User: What surface of the target, a Bacteroidota antibiotic biosynthesis monooxygenase, does this antibody Fv cover?

Target: MPSDHPFAVLYAFHVKPGLQDDFILSWTELTQLIYESEGSCGSRLHRSDDHLYIAYAAWPSRQLWVEASDGEQVKDDATEEALMAAREKMRECCSHIETLHTLETVTDLLE

Starting Fv: VH: EVKLHQSGAELVNPGASVKISCKAPGYTKILRRMEWVKQRPGHGLEWIGEINAKRFIINYNEKFKDKATFTADTSSNTAYMQLSSLTSDDSAVYYCAKIHEGYWGQGTTVTVSS VL: DIELTQSPSSMYASLGERVTITCKASQDISNELNWFQQKPGKSPKTLIYHADNLADGVPSRFSGSGSGQDYSLIISSLEFEDMGIYYCLQLYELPYTFGGGTKLELK

Folding the sequences together gives this model.
């Protein structure tokens, strides 16, 4: 069946010791703002081990993801400030953040 | 039209480090996605990696993960790439680029003395 | 890593000639392919993005075509200023990779 979310990105978050709960909270806040203001289709955060978290982030297209990453969407000042604050909180919890894969959805059997 | 301006040419000793800067005066999005590229005669062009400073995402080509370090300075709106433990294989022209937007810096020649 | 194989590696062509340069990817890259030109001592200049979209300020004699694994850059009527090296670049998956280049020289 065709996917409603034909594009996805896998991110890896390398979380500093003792900051896992703070990371989850800040990731959650940030991810909701991205959904509301940058046009993502939502995301799921997975724990691989105590220091490695993987997110599957769904997007309507590669082009929209690129535009969001480049800051091309119009936001009011309050929203932009909230995004910046949430990103800074999440960054403080991580030693680094990387993109593992960009993905085309071929078949989607999730409910 | 965005013009990316890189720091000048470097002549360095083996084992040293070098830090290349990249900025575009008047362009506010330089601290978003920025690509770094190495060019050597006979080895073509190689993508070193990218930094999205505003998103705090750094992606290194595995080949360069122990060679290159990307940083950015929000106060000066400048992106940096540091190359460490230099050898003759690191002699090249290095570019910063906003590849998805089609903008390239003028290049920085790094020469590692033998 | 996705390999891009350009052909030819170099060529000679006459003014006014139609020039075709090819780039073959080791897998389907869904038109996530750019072409750029580099003249000696100059920085790269993007010509084509997303396989067939002409970049702003690039002369209309340049065009791109292709899909899947097979892509082409076409210069409909070669001009003297078109001498240089042409590269393809895939932006489909990390690490991003470049073709080996095609050197275009005046006959």
């Amino acid at each position: 069946m065709p996917s409603d979310h034909p594009f996805a990105v896998l991110y890896a978050f390398h979380v500093k010791p003792g900051l896992q709960d703070d990371f989850i909270l800040s990731w959650t806040e940030l991810t909701q703002l991205i959904y509301e203001s940058e046009g993502s289709c939502g995301s799921r955060l997975h724990r691989s081990d105590d220091h490695l978290y993987i997110a599957y982030a769904a997007w309507p297209s590669r082009q929209l993801w690129v535009e969001a990453s480049d800051g091309e969407q119009v936001k009011d000042d309050a929203t932009e400030e909230a995004l910046m604050a949430a990103r800074e909180k999440m960054r403080e919890c991580c030693s680094h953040i990387e993109t593992l894969h960009t993905l085309e959805t071929v078949t989607d059997l999730l409910e | 039209e965005v013009k990316l301006h890189q720091s000048g040419a470097e002549l360095v000793n083996p084992g040293a480090s070098v830090k290349i800067s990249c900025k575009a005066p008047g362009y506010t999005k330089i601290l978003r996605r920025m690509e770094w590229v190495k060019q050597r005669p006979g080895h073509g062009l190689e993508w070193i990696g990218e930094i999205n400073a505003k998103r705090f995402i750094i992606n290194y080509n595995e080949k360069f993960k122990d060679k290159a370090t990307f940083t950015a300075d929000t106060s000066s709106n400048t992106a940096y790439m540091q190359l460490s433990s230099l050898t003759s294989d690191d002699s090249a022209v290095y570019y910063c680029a906003k590849i998805h937007e089609g903008y390239w810096g003028q290049g920085t020649t790094v020469t590692v003395s033998s | 890593d996705i390999e891009l194989t350009q052909s030819p590696s170099s060529m000679y062509a006459s003014l006014g000639e139609r020039v075709t340069i090819t780039c073959k990817a080791s897998q389907d890259i869904s038109n996530e392919l750019n072409w750029f030109q580099q003249k000696p001592g100059k920085s790269p200049k993007t010509l084509i993005y997303h396989a067939d979209n002409l970049a702003d300020g690039v002369p209309s004699r340049f065009s791109g075509s292709g899909s899947g694994q097979d892509y082409s850059l076409i210069i409909s009527s070669l001009e003297f200023e078109d001498m240089g090296i042409y590269y393809c670049l895939q932006l489909y998956e990390l690490p991003y990779t470049f073709g080996g280049g095609t050197k275009l020289e005046l006959k």

Expert: It covers several helices, a loop and a neighboring strand. The heavy chain meets the acidic target residues Glu38, Asp70, Glu72 and Glu80, the helix bearing Arg87, and the strand around Ile97. The light chain reaches target Arg62 and Glu104. Numbering is sequential along each chain. All structures here are computed, so every binding effect is a prediction, not a measurement.

User: With this Fv as the reference, what does heavy p.Lys54Asp do?

Expert: Predicted affinity falls sharply. Heavy Lys54, in CDR-H2, forms a salt bridge with target Glu80. Aspartate yields no reliable pose, but charge repulsion is a plausible cause.

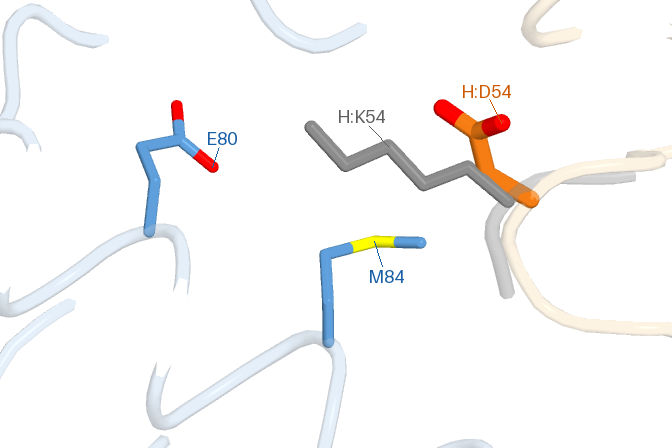
Heavy p.Lys54Asp near target Glu80 and Met84, with the old side chain gray, the new one orange and target residues blue. In every panel, a dashed line is a polar contact in that particular model; the description keeps to bonds found in a majority of the models.

User: And heavy p.Ile57Leu?

Expert: The predicted effect is strongly negative. Heavy Ile57, also in CDR-H2, rests against target Tyr11, Ile97 and Glu98, whereas the leucine variant cannot be placed with confidence. Both are hydrophobic, so isoleucine's branching close to the backbone may matter.

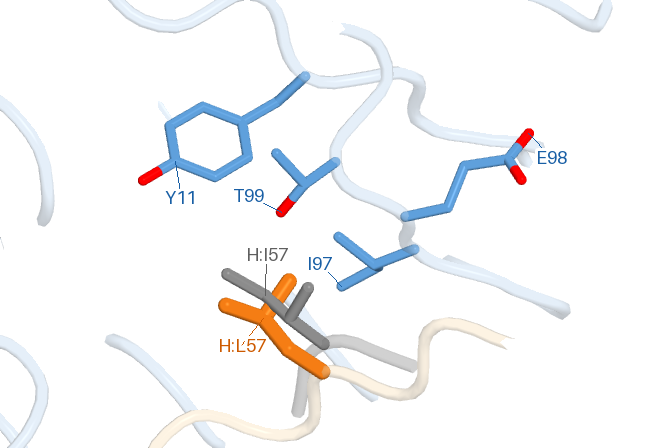
Heavy p.Ile57Leu beside target Tyr11, Ile97, Glu98 and Thr99.

User: What about heavy p.Lys54Arg?

Expert: This is expected to enhance affinity. Arginine keeps the bridge to target Glu80, adds one to Glu38, hydrogen-bonds to the Ala68 backbone and touches Gly71. Its broad guanidinium group apparently gains enough to offset nearby target Arg87 and backbone bonds lost by heavy Asn52 and Arg55. This becomes the reference.

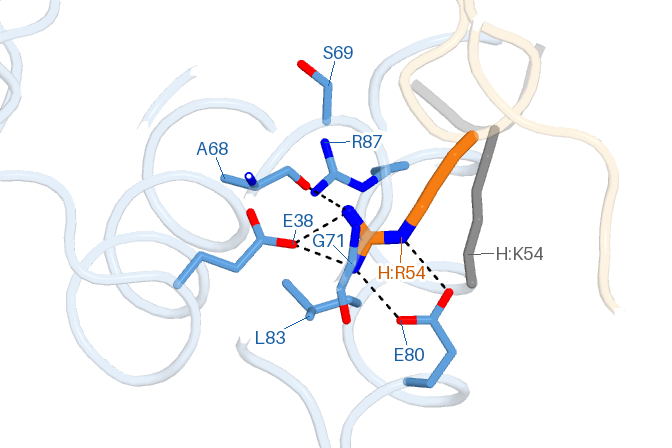
Heavy p.Lys54Arg among target Glu38, Ala68, Gly71, Glu80 and Arg87.

User: How does heavy p.Leu31Gly fare?

Expert: Predicted affinity rises, and the reference now includes it. Neither residue at this CDR-H1 position contacts the target steadily, so the contacts offer no direct explanation. Glycine may let the loops settle differently: heavy Arg55 gains contact with target Trp65, while heavy Arg32 stops leaning on target Asp70.

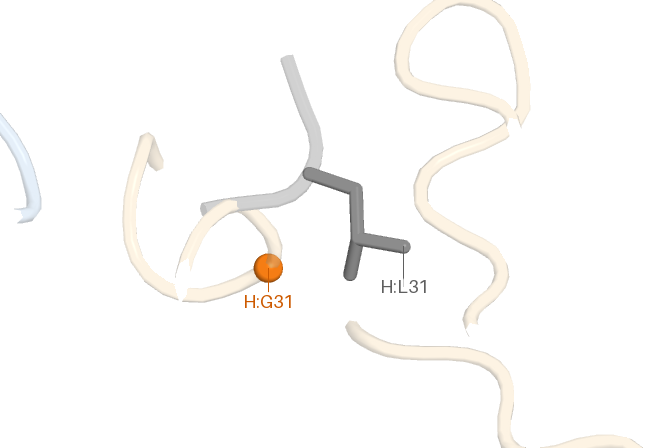
Heavy p.Leu31Gly, with no target residue close enough to draw.

User: What happens with heavy p.Arg33Ile + p.Ile57Ser + p.Asn59Asp?

Expert: Together they are expected to reduce affinity greatly. In CDR-H1, heavy Ile33 touches target Ser69 and Asp70 but loses arginine's hydrogen bonds and salt bridge. Heavy Ser57 retains only target Ile97, and heavy Asp59 bonds to target Thr99 but brings negative charge near Glu98. Any of these could contribute.

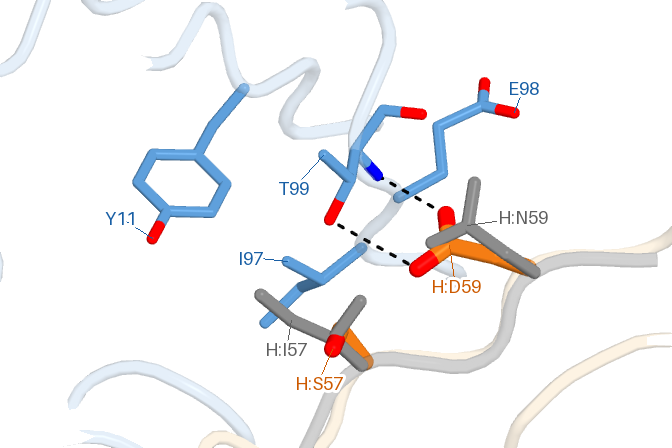
Heavy p.Asn59Asp + p.Ile57Ser beside target Tyr11, Ile97, Glu98 and Thr99.

User: What does heavy p.Arg55Glu do?

Expert: Predicted affinity is essentially unchanged, so the reference stays. Glutamate gives up arginine's contacts with target Trp65, but hydrogen-bonds to Ser69 and turns the like-charge encounter with Arg87 into a salt bridge. Heavy Arg32 meanwhile loses its bridge to target Glu80, so gains and losses may cancel.

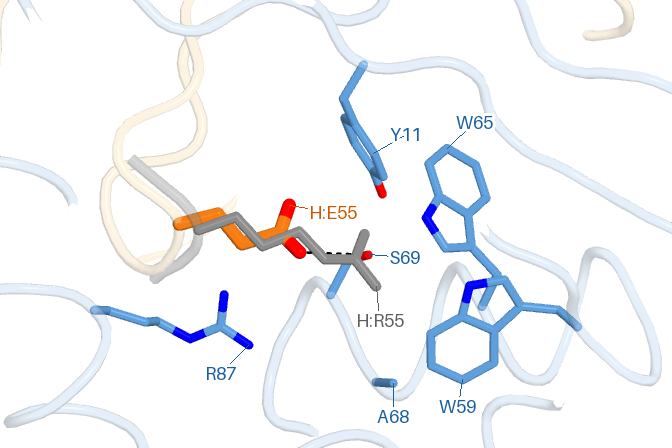
Heavy p.Arg55Glu near target Trp65, Ser69 and Arg87.

User: And heavy p.Arg54Phe?

Expert: Predicted affinity falls steeply. The ring lies against target Asp70, Gly71, Met84 and Arg87, but the bridges to Glu38 and Glu80 and the bond to Ala68 disappear. Packing seems a poor substitute for positive charge here.

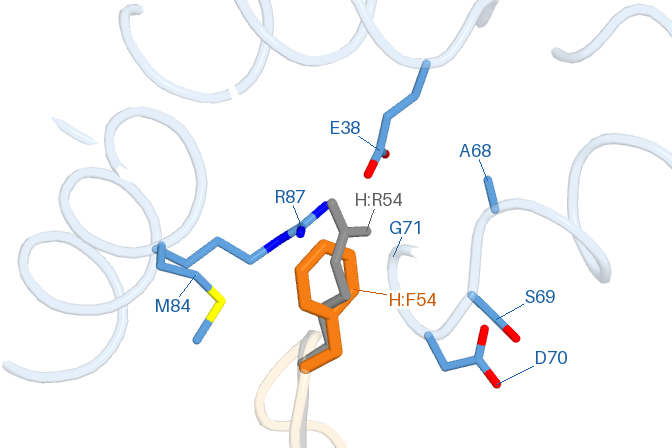
Heavy p.Arg54Phe among target Glu38, Asp70, Gly71, Met84 and Arg87.

User: How about heavy p.Ile57Asp?

Expert: The predicted effect is negative, and large. Aspartate still touches target Ile97 and hydrogen-bonds to Thr99, but loses Tyr11 and Glu98. A short, charged side chain probably fills this partly hydrophobic site badly.

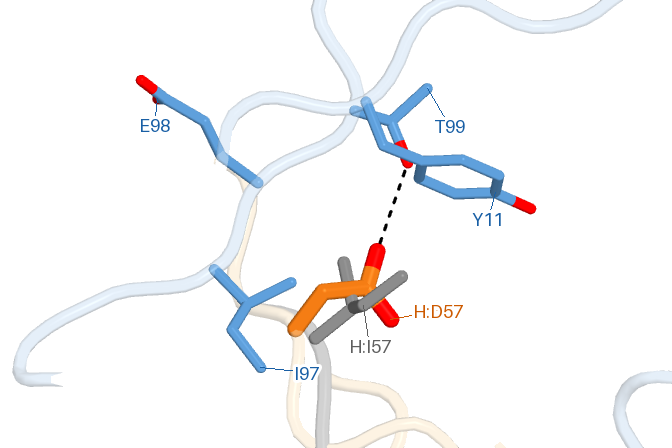
Heavy p.Ile57Asp beside target Tyr11, Ile97, Glu98 and Thr99.

User: What comes of heavy p.Ile30Pro + p.Arg32Gly + p.Arg55Glu?

Expert: The predicted effect is about neutral, and nothing is carried forward. Heavy Pro30 loses a marginal contact with target Asp70, heavy Gly32 gives up the bridge to target Glu80, and heavy Glu55 again pairs with target Arg87. The lost bridge seems dispensable in this combination.

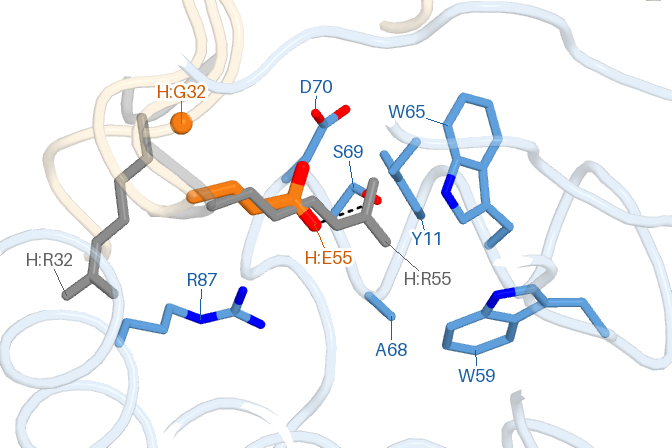
Heavy p.Arg55Glu + p.Arg32Gly near target Trp65, Ser69, Asp70 and Arg87.

User: And heavy p.Ile30Pro + p.Ala53Gly with light p.Tyr92Arg?

Expert: Predicted affinity falls substantially. The two heavy positions hardly reach the target before or after. In CDR-L3, light Arg92 keeps the backbone bonds to target Arg62 and Thr102, but loses tyrosine's hydrogen bond and packing with Glu104 and puts positive charge beside Arg62. That is a plausible cause, though glycine could also loosen CDR-H2.

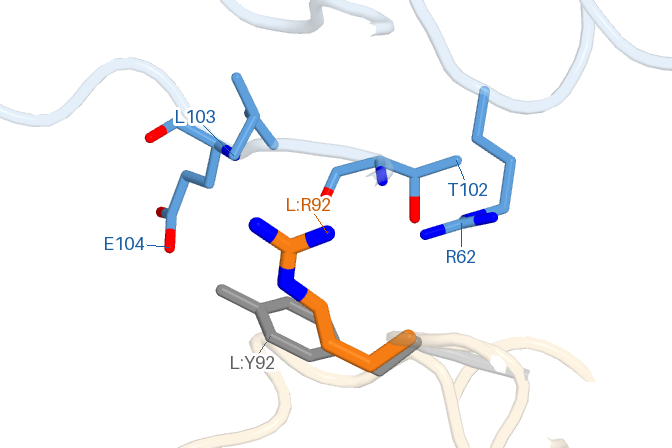
Light p.Tyr92Arg near target Arg62, Thr102, Leu103 and Glu104.

User: What about heavy p.Phe56Ser + p.Ile57Thr with light p.Ser30Arg?

Expert: This set is expected to reduce affinity markedly. Heavy Phe56 spans target Met84, Arg87, Glu88 and Arg91, while serine reaches only Arg91. Heavy Thr57 keeps target Tyr11 and Ile97 but loses Glu98. In CDR-L1, light Arg30 trades a hydrogen bond to target Glu104 for a salt bridge, as light Tyr92 loses that partner. Reduced packing may be responsible, but no replacement is isolated.

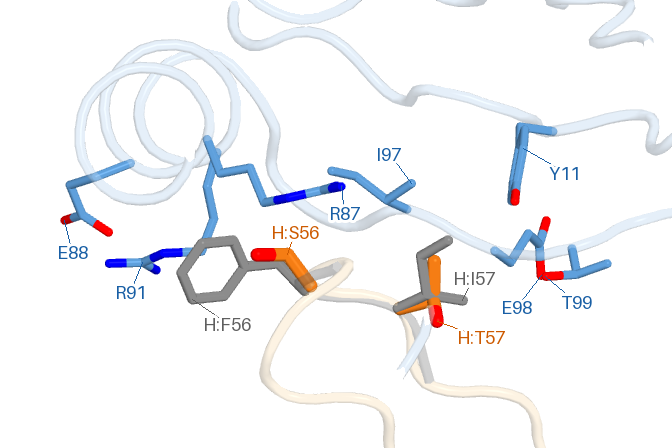
Heavy p.Ile57Thr + p.Phe56Ser near target Tyr11, Arg87, Glu88, Arg91 and Ile97.

User: How does heavy p.Arg32Gly + p.Arg55Glu + p.Glu101Gln fare?

Expert: The predicted effect is positive, and all three join the reference. Heavy Gly32 and Glu55 behave much as before. In CDR-H3, heavy Glu101 sits near the like charges of target Asp70 and Glu72, whereas neutral glutamine hydrogen-bonds to the first and rests against the second. Relieved repulsion is a reasonable inference, though glutamine is not tested alone and the earlier neutral round also contains heavy Pro30.

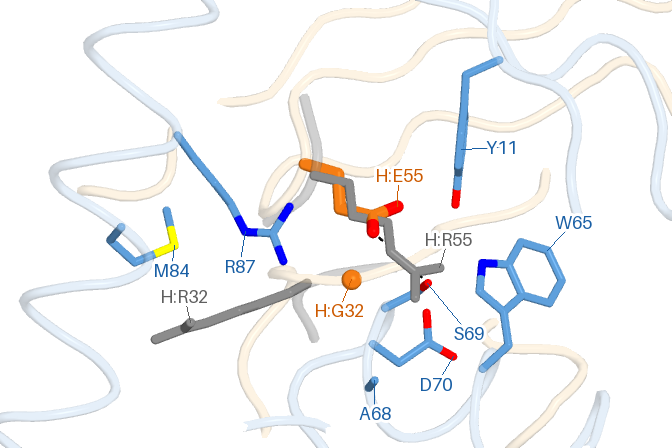
Heavy p.Arg55Glu + p.Arg32Gly near target Ser69, Asp70, Met84 and Arg87.

User: And heavy p.Arg33Asn + p.Phe56Tyr + p.Asn59Gly?

Expert: Predicted affinity falls by a wide margin. Heavy Asn33 keeps a backbone bond to target Asp70 but loses the salt bridge and the packing with Trp65. Heavy Tyr56 misses target Met84 and Glu88, and heavy Gly59 lets go of target Glu98 and Thr99. Their individual shares cannot be separated.

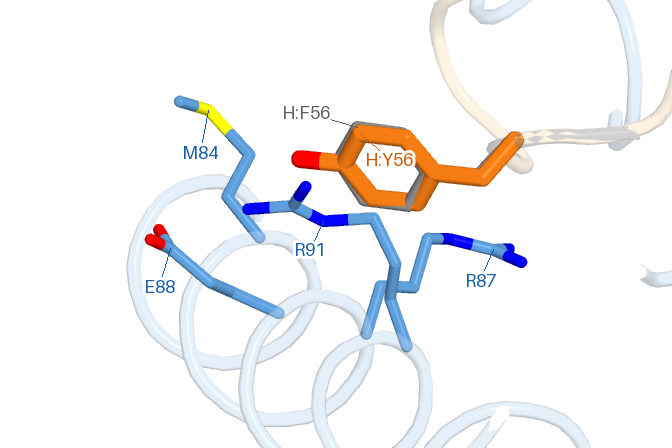
Heavy p.Phe56Tyr against target Met84, Arg87, Glu88 and Arg91.

User: What does heavy p.Phe56Arg do?

Expert: It is expected to reduce affinity. Of the ring's partners, arginine touches only target Arg91, which shares its charge. An uncharged ring probably lies better across the hydrocarbon portions of these helix side chains.

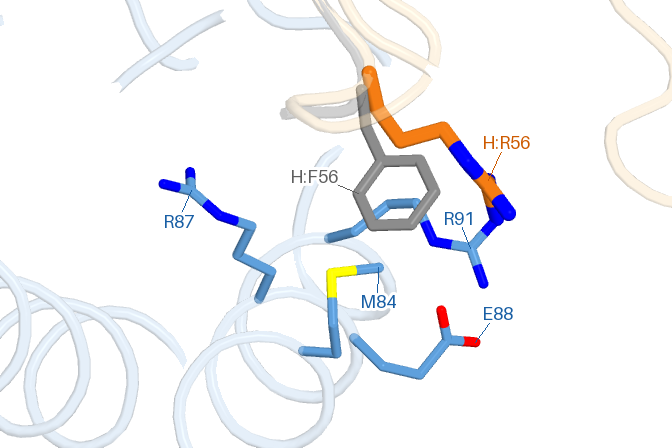
Heavy p.Phe56Arg against target Met84, Arg87, Glu88 and Arg91.

User: What about light p.Glu93Ser?

Expert: Predicted affinity holds about level, so the reference stands. Light Glu93 hydrogen-bonds to target His101 and the Thr102 backbone, while serine merely grazes Thr102. Those bonds may add little, perhaps because water can replace them.

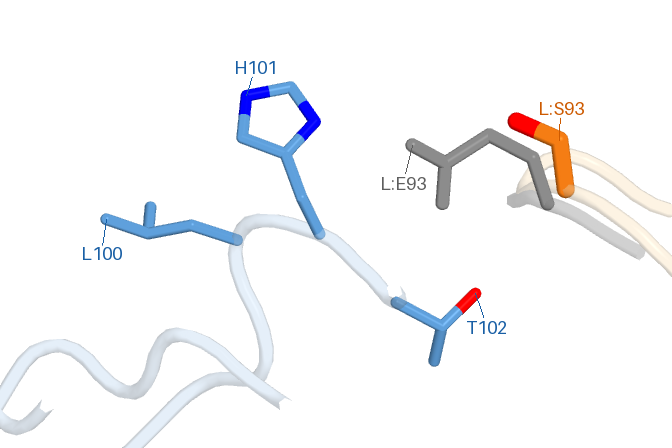
Light p.Glu93Ser near target Leu100, His101 and Thr102.

User: Which design comes out best overall?

Expert: The one carrying heavy p.Leu31Gly + p.Arg32Gly + p.Lys54Arg + p.Arg55Glu + p.Glu101Gln. Its predicted affinity is far above the starting design's, and its interface is modeled with confidence.

Final Fv: VH: EVKLHQSGAELVNPGASVKISCKAPGYTKIGGRMEWVKQRPGHGLEWIGEINAREFIINYNEKFKDKATFTADTSSNTAYMQLSSLTSDDSAVYYCAKIHQGYWGQGTTVTVSS VL: DIELTQSPSSMYASLGERVTITCKASQDISNELNWFQQKPGKSPKTLIYHADNLADGVPSRFSGSGSGQDYSLIISSLEFEDMGIYYCLQLYELPYTFGGGTKLELK

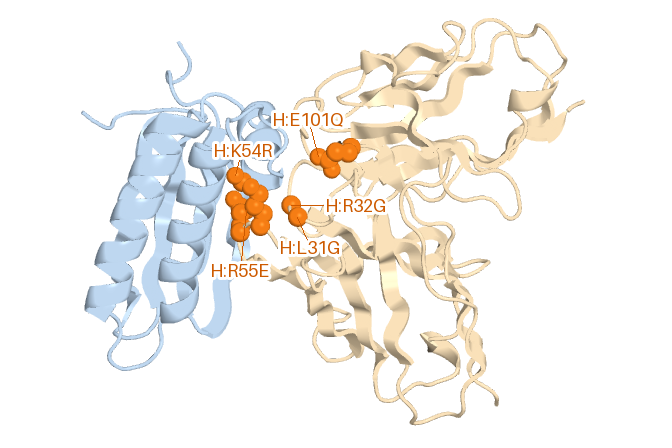
The whole final complex, with the target pale blue, the binder pale orange and side chains that differ from the start as orange spheres.

User: So what does this target want from a binder?

Expert: The predictions favor a CDR-H2 that combines matched charge with close packing: arginine at heavy 54 for target Glu38 and Glu80, phenylalanine at heavy 56 across the Met84 to Arg91 helix, and isoleucine at heavy 57 against target Tyr11 and Ile97.

With evidence only from combined replacements, they also favor neutral glutamine at heavy 101 beside the acidic loop, and keeping heavy Arg33 for target Asp70, heavy Asn59 for target Thr99 and light Tyr92 for target Glu104. Glycine suits heavy 31, apparently indirectly. Heavy 55 accepts either charge, and light 93 tolerates serine.

The changes they argue against are an acidic or aromatic residue at heavy 54, positive charge at heavy 56, and a polar residue or even leucine at heavy 57.